# Reworking a Minibinder's Helices, One Change at a Time

The target is a transcription activator, effector-binding type, from Shewanella; the sequence shown may be one domain of it.

Target sequence: MERIHKSAQGLSGLITRTNNAAETEAETARIGPLWQQYFAENDGHLTQGKPMYGVYHDYQSDMNGDYSVLVGTQAESDDICDIRLAEGDYLKFSGSGKMPDCVVEQWTEIWRYFSSPECRHQRNYLTDYEVYPDTNGVDIYIGINR

Starting binder sequence: SLLEEFRKFKSKFKSTSLFLRIQRALARAEYQNPKALEWALKIVEKALKKREKGEEIEELKESSEEEIEEIVEFMKELKEKIKEELKKR

In silico complex, binder last:
Amino acid sequence: MERIHKSAQGLSGLITRTNNAAETEAETARIGPLWQQYFAENDGHLTQGKPMYGVYHDYQSDMNGDYSVLVGTQAESDDICDIRLAEGDYLKFSGSGKMPDCVVEQWTEIWRYFSSPECRHQRNYLTDYEVYPDTNGVDIYIGINR
Amino acid sequence: SLLEEFRKFKSKFKSTSLFLRIQRALARAEYQNPKALEWALKIVEKALKKREKGEEIEELKESSEEEIEEIVEFMKELKEKIKEELKKR
Repeated sequence: MERIHKSAQGLSGLITRTNNAAETEAETARIGPLWQQYFAENDGHLTQGKPMYGVYHDYQSDMNGDYSVLVGTQAESDDICDIRLAEGDYLKFSGSGKMPDCVVEQWTEIWRYFSSPECRHQRNYLTDYEVYPDTNGVDIYIGINR
Repeated sequence: SLLEEFRKFKSKFKSTSLFLRIQRALARAEYQNPKALEWALKIVEKALKKREKGEEIEELKESSEEEIEEIVEFMKELKEKIKEELKKR
């Protein structure tokens, strides 16, 4: 894991609102269908020149409340975007391997770290996001306080 | 822990989608919110109920009947372990 400062960044894409309880049931889960819709509308291979993003944003409180999810890419112009990734400090977690296994394993490690006595950081719940630079890897950025 | 025991069973799932749904709920139960153990139980119970009714479990459609039976037996054991853990809380 690596601490990094990120500039604000505009993204455009598809958005839904959900919570963790809803995501456990096929009938109420919204994140999977959001990704499926994005691939259907965007022909599936956006990693050439424009990586795909999965963004958790507009948290009601923390991971236990409601939050919004965007699936998308870098906005075409600074003036027209659906959300902005918060400027600030992040912890970067990187993984490679078969999807979605790779990203699920990275989130498991993230949750383990932030629940552990070794944790030296505090999540800010502004924007947290996954970047898919290609089909075999994911970078996850967790927003943190100074 | 239930999470670590469950992760050892990953290789039995030809398609990992059901496995990962259960793993995610168990991980949330261990690291974030104990209520997620009820969510893990619900996922397992729904899959077992479909099997009892003779309905196809979509996430297991790529597995042979022999592989599915092994997974079902494991899920029955997992269900009981989850129930035992819930009684301690």

Every structure here is computed, and every effect comes from a structure prediction model's score for the interface; nothing was measured.

## Q23W

The first change was Q23W, in the middle of the binder's helix 2. With it, the association of this binder with the target was predicted to improve. Q23 had made a hydrogen bond to the target's E105. W23 gave that up, lay against the target's V104 and T108, and hydrogen-bonded to T108. The likely reason is size: a broad aromatic ring can cover more of this surface than a glutamine. Q23W became the running best.

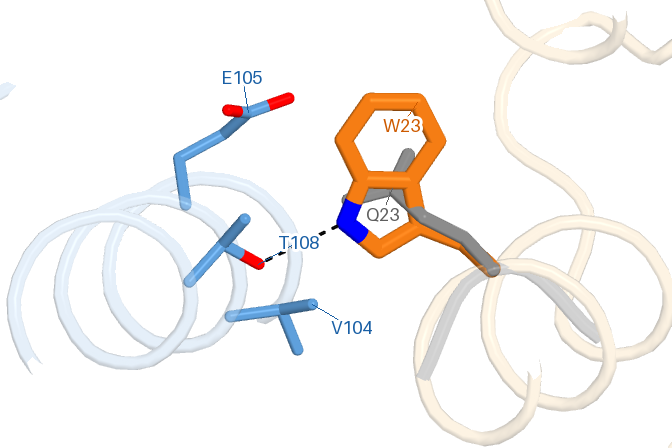
Close-up of Q23W, with the old side chain in gray, the new one in orange, and the target's V104, E105 and T108 in blue. The close-ups each come from a single predicted structure, whose polar contacts are dashed; some don't hold up in repeat predictions, and the text doesn't count them.

## Q32E

Next came Q32E, further along helix 2 of the binder. Predicted binding of this mutant was on par with that of the running best. Q32 had rested against the target's M63 and W111. E32 kept both contacts and added a hydrogen bond to W111. That bond brought no predicted gain, perhaps because the new negative charge sat poorly with a target surface already rich in acids. The running best stayed as it was.

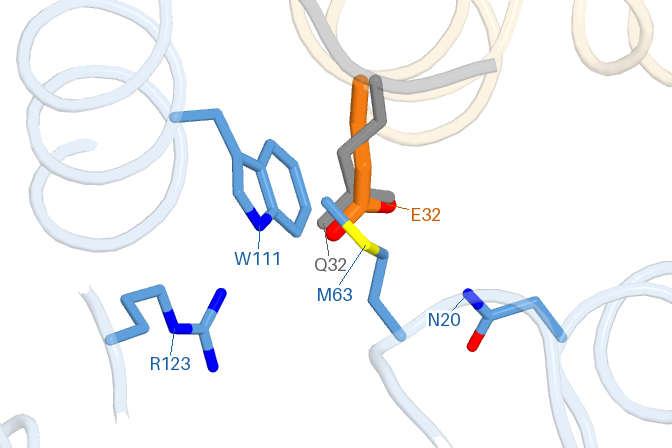
Close-up of Q32E, with the target's N20, M63, W111 and R123.

## R28E

The third mutant carried R28E, also on the binder's helix 2. Relative to the running best, the change was predicted to make the interaction with the target weaker. R28 had hydrogen-bonded to the target's N20 while lying against N20 and W111. E28 kept the hydrogen bond and the W111 contact but no longer covered N20. Elsewhere, W23 lost its hydrogen bond to T108, though it now reached D101 and E105. Swapping a positive charge for a negative one probably hurt, with so many acids on the target. R28 was kept.

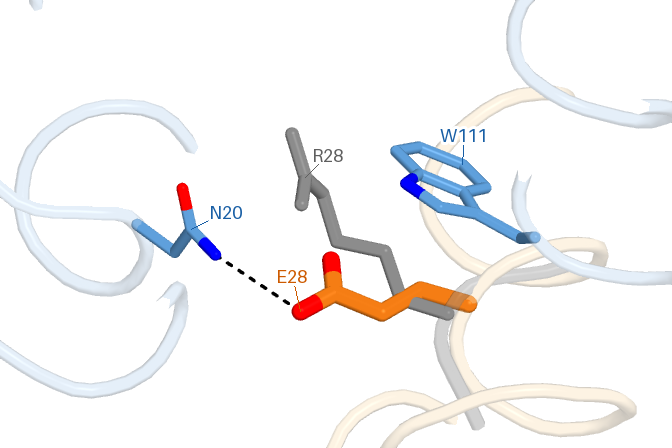
Close-up of R28E, with the target's N20 and W111.

## L3V

L3V was a small change near the start of the binder's helix 1. The mutant was expected to bind the target more avidly than the running best. The local contacts don't explain that: L3 had only grazed the target's T108, and V3 didn't reach the target at all. The differences lay elsewhere. The binder's W23 now also covered D101 and E105, losing its hydrogen bond to T108, and A27 came up against T108. L3V joined Q23W in the running best.

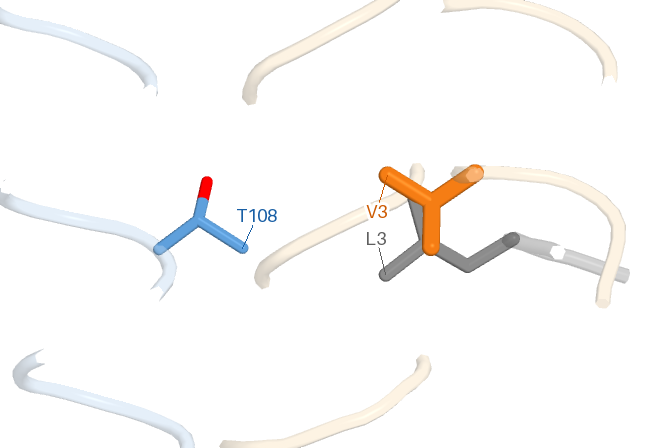
Close-up of L3V, with the target's T108.

## F13Y and Y31W

Two changes came together here: F13Y in a loop of the binder, and Y31W on helix 2. Judged against the running best, their predicted effect on binding was a large reduction. Position 13 stayed at the fringe, just brushing the target's K98 before and after. Y31 had covered the target's T108, W111 and R112; W31 kept the last two and lost T108. The bulkier tryptophan may have fitted less well, but the mutant doesn't separate the two changes. Neither was carried forward.

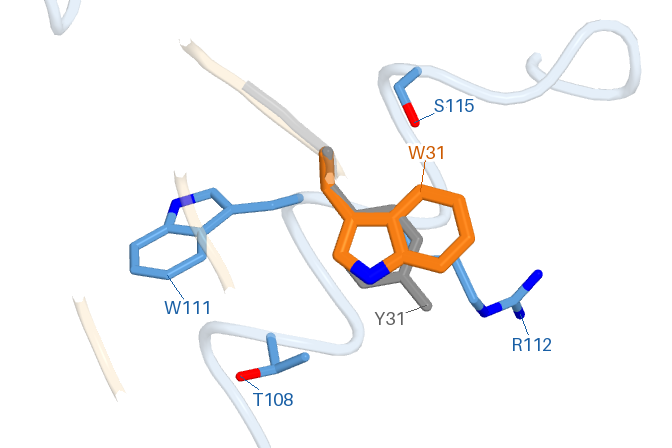
Close-up of Y31W, with the target's T108, W111, R112 and S115.

## R7Y and W23Y

This mutant paired R7Y on the binder's helix 1 with W23Y on helix 2. With both in place, the association with the target was predicted to deteriorate. Y7 lay more fully against the target's E105 than R7 had, but without a positive charge to offer that acid. Y23 covered V104 and T108, where W23 had covered D101, V104 and E105. The binder's K10 also lost its salt bridge with D101. Lost charge pairing and a smaller ring are both plausible reasons, and we can't divide the blame. The running best kept R7 and W23.

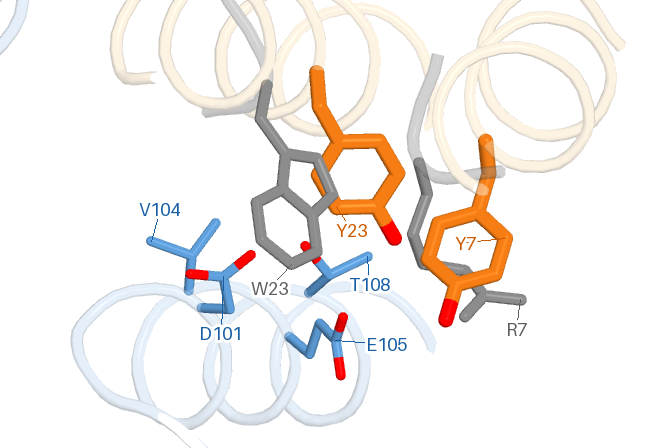
Close-up of R7Y and W23Y, with the target's D101, V104, E105 and T108.

## A27M and R28Y

Two neighbors on the binder's helix 2 changed next: A27M and R28Y. Predicted binding was far worse than that of the running best. M27 touched the same target residues as A27, namely T108 and W111. Y28 traded the hydrogen bond to N20 for one to N64 and kept only W111 as a packing partner. Around them, S15 lost its hydrogen bond to D101, L20 left P100 and W23 left D101. Losing the positive charge at position 28 may have contributed, but the pair can't be pulled apart. Both changes were dropped.

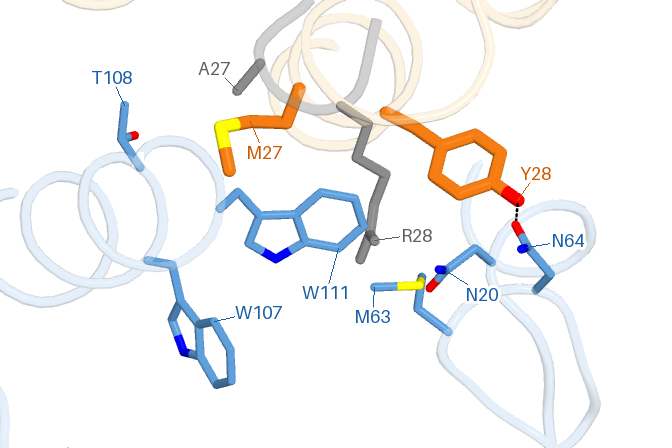
Close-up of A27M and R28Y, with the target's N20, M63, N64, W107, T108 and W111.

## R7K

R7K, on helix 1 of the binder, swapped one positively charged side chain for another. Relative to the running best, it was predicted to make the interaction with the target much weaker. R7 had only lightly met the target's E105 in the running best, and K7 didn't meet it at all. Lysine is less able than arginine to form several hydrogen bonds at once, which may matter beside an acid. Even so, so slight a contact doesn't account for so large a drop. R7 stayed.

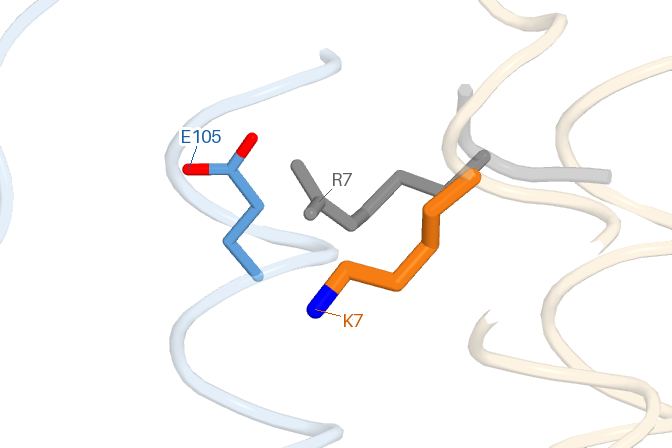
Close-up of R7K, with the target's E105.

## V3L and R24L

Here V3L put leucine back at position 3 on helix 1, and R24L changed helix 2 of the binder. This mutant was expected to bind the target more avidly than the running best. L3 again just grazed the target's T108. R24 had lain against V104; L24 covered both V104 and W111. Nearby, R21 gained contact with T24, while A27 lost T108. A nonpolar side chain plausibly suits V104 and W111 better than a charged one, though the two changes were tested together. Both entered the running best.

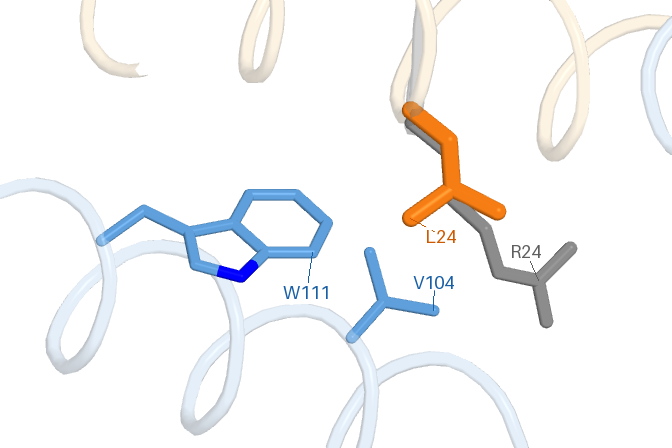
Close-up of R24L, with the target's V104 and W111.

## L3Y

Position 3 came up again with L3Y. Its predicted effect on binding, judged against the running best, was a reduction. Y3 made a fuller contact with the target's T108 than L3 had, and the binder's R21 picked up A26. Against that, S15 lost its hydrogen bond to D101. The larger side chain may have cost more in its surroundings than it earned at T108. L3 was kept.

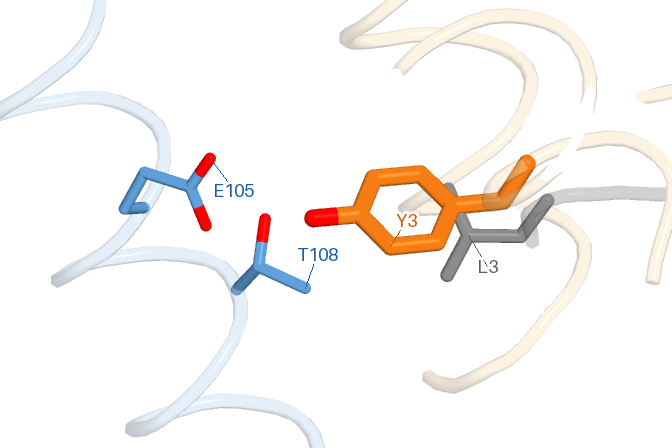
Close-up of L3Y, with the target's E105 and T108.

## I57E

I57E put an acid in a binder loop away from the target. With it, the predicted association seemed to hold. Neither I57 nor E57 touched the target, and no other contact shifted, so a neutral result is what one would expect from such a distant site. The running best was unchanged.

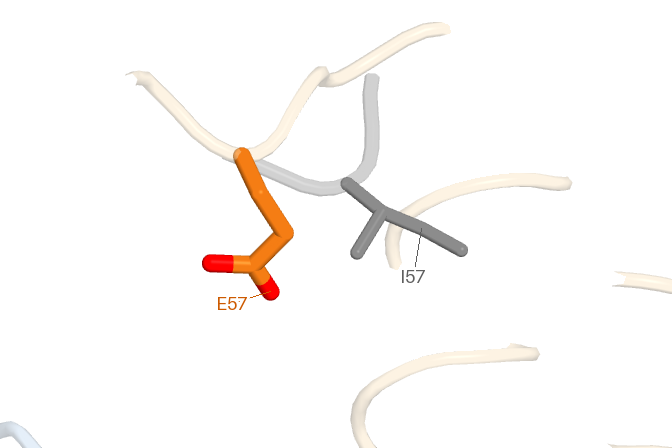
Close-up of I57E, where no target residue is close enough to be drawn.

## K42R

K42R sat on the binder's helix 3. Predicted binding was on par with that of the running best. K42 had lain against the target's E25 and formed a salt bridge with it, and R42 did both as well. The positive charge is probably what counts here, and either residue supplies it. K42 remained.

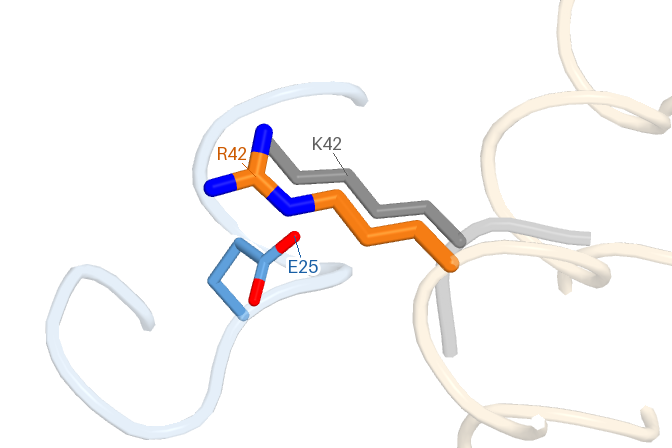
Close-up of K42R, with the target's E25.

## R28K and I43P

This mutant joined R28K on helix 2 to I43P on helix 3 of the binder. Relative to the running best, the pair was predicted to make the interaction with the target much weaker. K28 still covered the target's N20 and W111 but lost the hydrogen bond to N20. P43 only skimmed T24, which I43 had covered. Further off, R7 lost its salt bridge with E105, and R21 its hydrogen bond to the backbone of T24. Proline tends to disrupt helices, so it is a natural suspect, but the test doesn't isolate it. Neither change was kept.

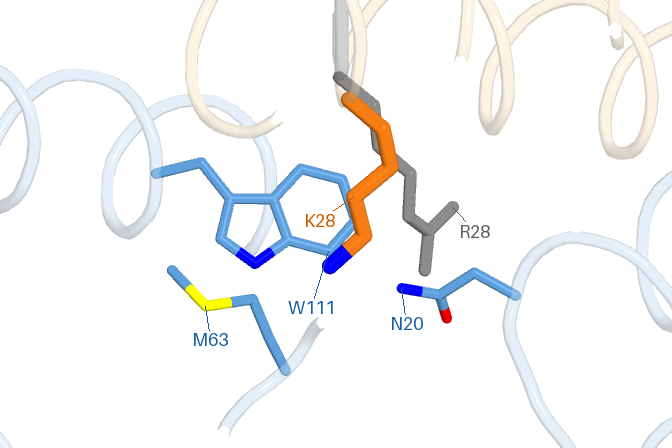
Close-up of R28K, with the target's N20, M63 and W111.

## L24A

L24A trimmed the leucine on the binder's helix 2. The mutant was expected to bind the target less avidly than the running best. L24 had covered the target's V104 and W111; A24 lost V104 and just skimmed W111, though A27 gained T108. Alanine is probably too small to fill this nonpolar spot. L24 stayed.

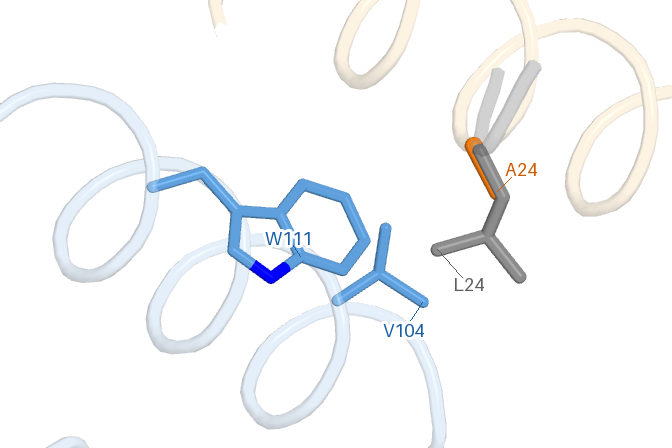
Close-up of L24A, with the target's V104 and W111.

## L24V

L24V tried a middle size at the same position. Judged against the running best, its predicted effect on binding was neutral. V24 still covered both V104 and W111 of the target, although the binder's R21 lost its contact with T24. Valine, it seems, keeps enough nonpolar surface to do the job. The running best kept its leucine.

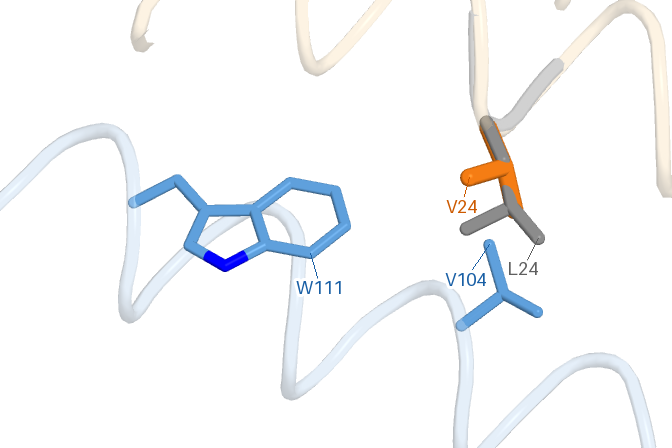
Close-up of L24V, with the target's V104 and W111.

## K10H

K10H was on the binder's helix 1. With this change, the predicted association with the target seemed to hold. K10 had formed a salt bridge with the target's D101; H10 made a hydrogen bond to D101 instead, and W23 gained one to T108. A polar partner for D101 may be enough here. K10 was retained.

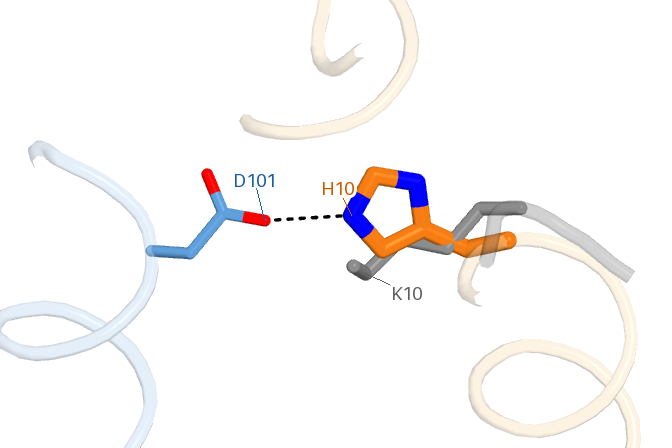
Close-up of K10H, with the target's D101.

## The overall best

The overall best was the mutant that brought in V3L and R24L. Since position 3 had returned to leucine, it differs from the starting binder by Q23W and R24L. It was predicted to bind far better than the start, and the model was confident of its interface.

Final binder sequence: SLLEEFRKFKSKFKSTSLFLRIWLALARAEYQNPKALEWALKIVEKALKKREKGEEIEELKESSEEEIEEIVEFMKELKEKIKEELKKR

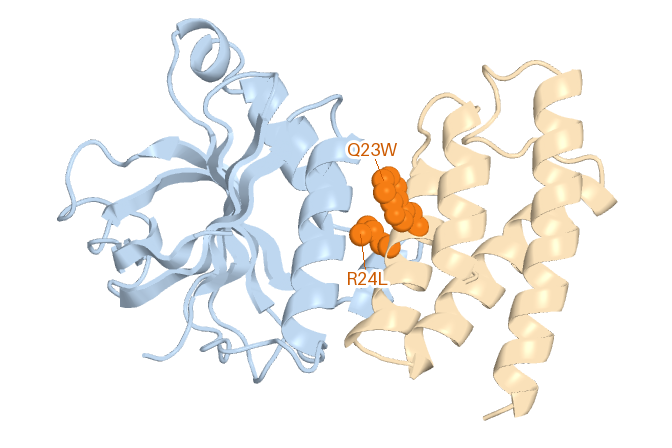
The whole final complex, with the target in pale blue, the binder in pale orange, and the side chains that differ from the start as orange spheres.

## What this target wants from a binder

The predictions favor a binder whose helix 2 carries the core of the interface. At position 23 they favor a large aromatic: tryptophan beat glutamine, and tyrosine did worse, though only alongside R7Y. At 24 they favor a nonpolar side chain big enough to cover the target's V104 and W111; leucine and valine served equally, and alanine fell short.

Around that core, the target's acids call for positive charge. Arginine is favored at 7, where even lysine did much worse, and at 28, where glutamate did worse and the other swaps were tested only in pairs. Position 42 accepted lysine or arginine facing E25, and position 10 accepted lysine or histidine facing D101.

Some spots are best left alone, with less certainty. Y31, A27 and I43 were changed only in losing pairs, so their own share is unknown. Position 3 took leucine or valine, but tyrosine did worse there. Positions 32 and 57 each tolerated glutamate without gain. What to avoid, on these predictions, is an acid at 28, too small a side chain at 24, and the loss of arginine at 7.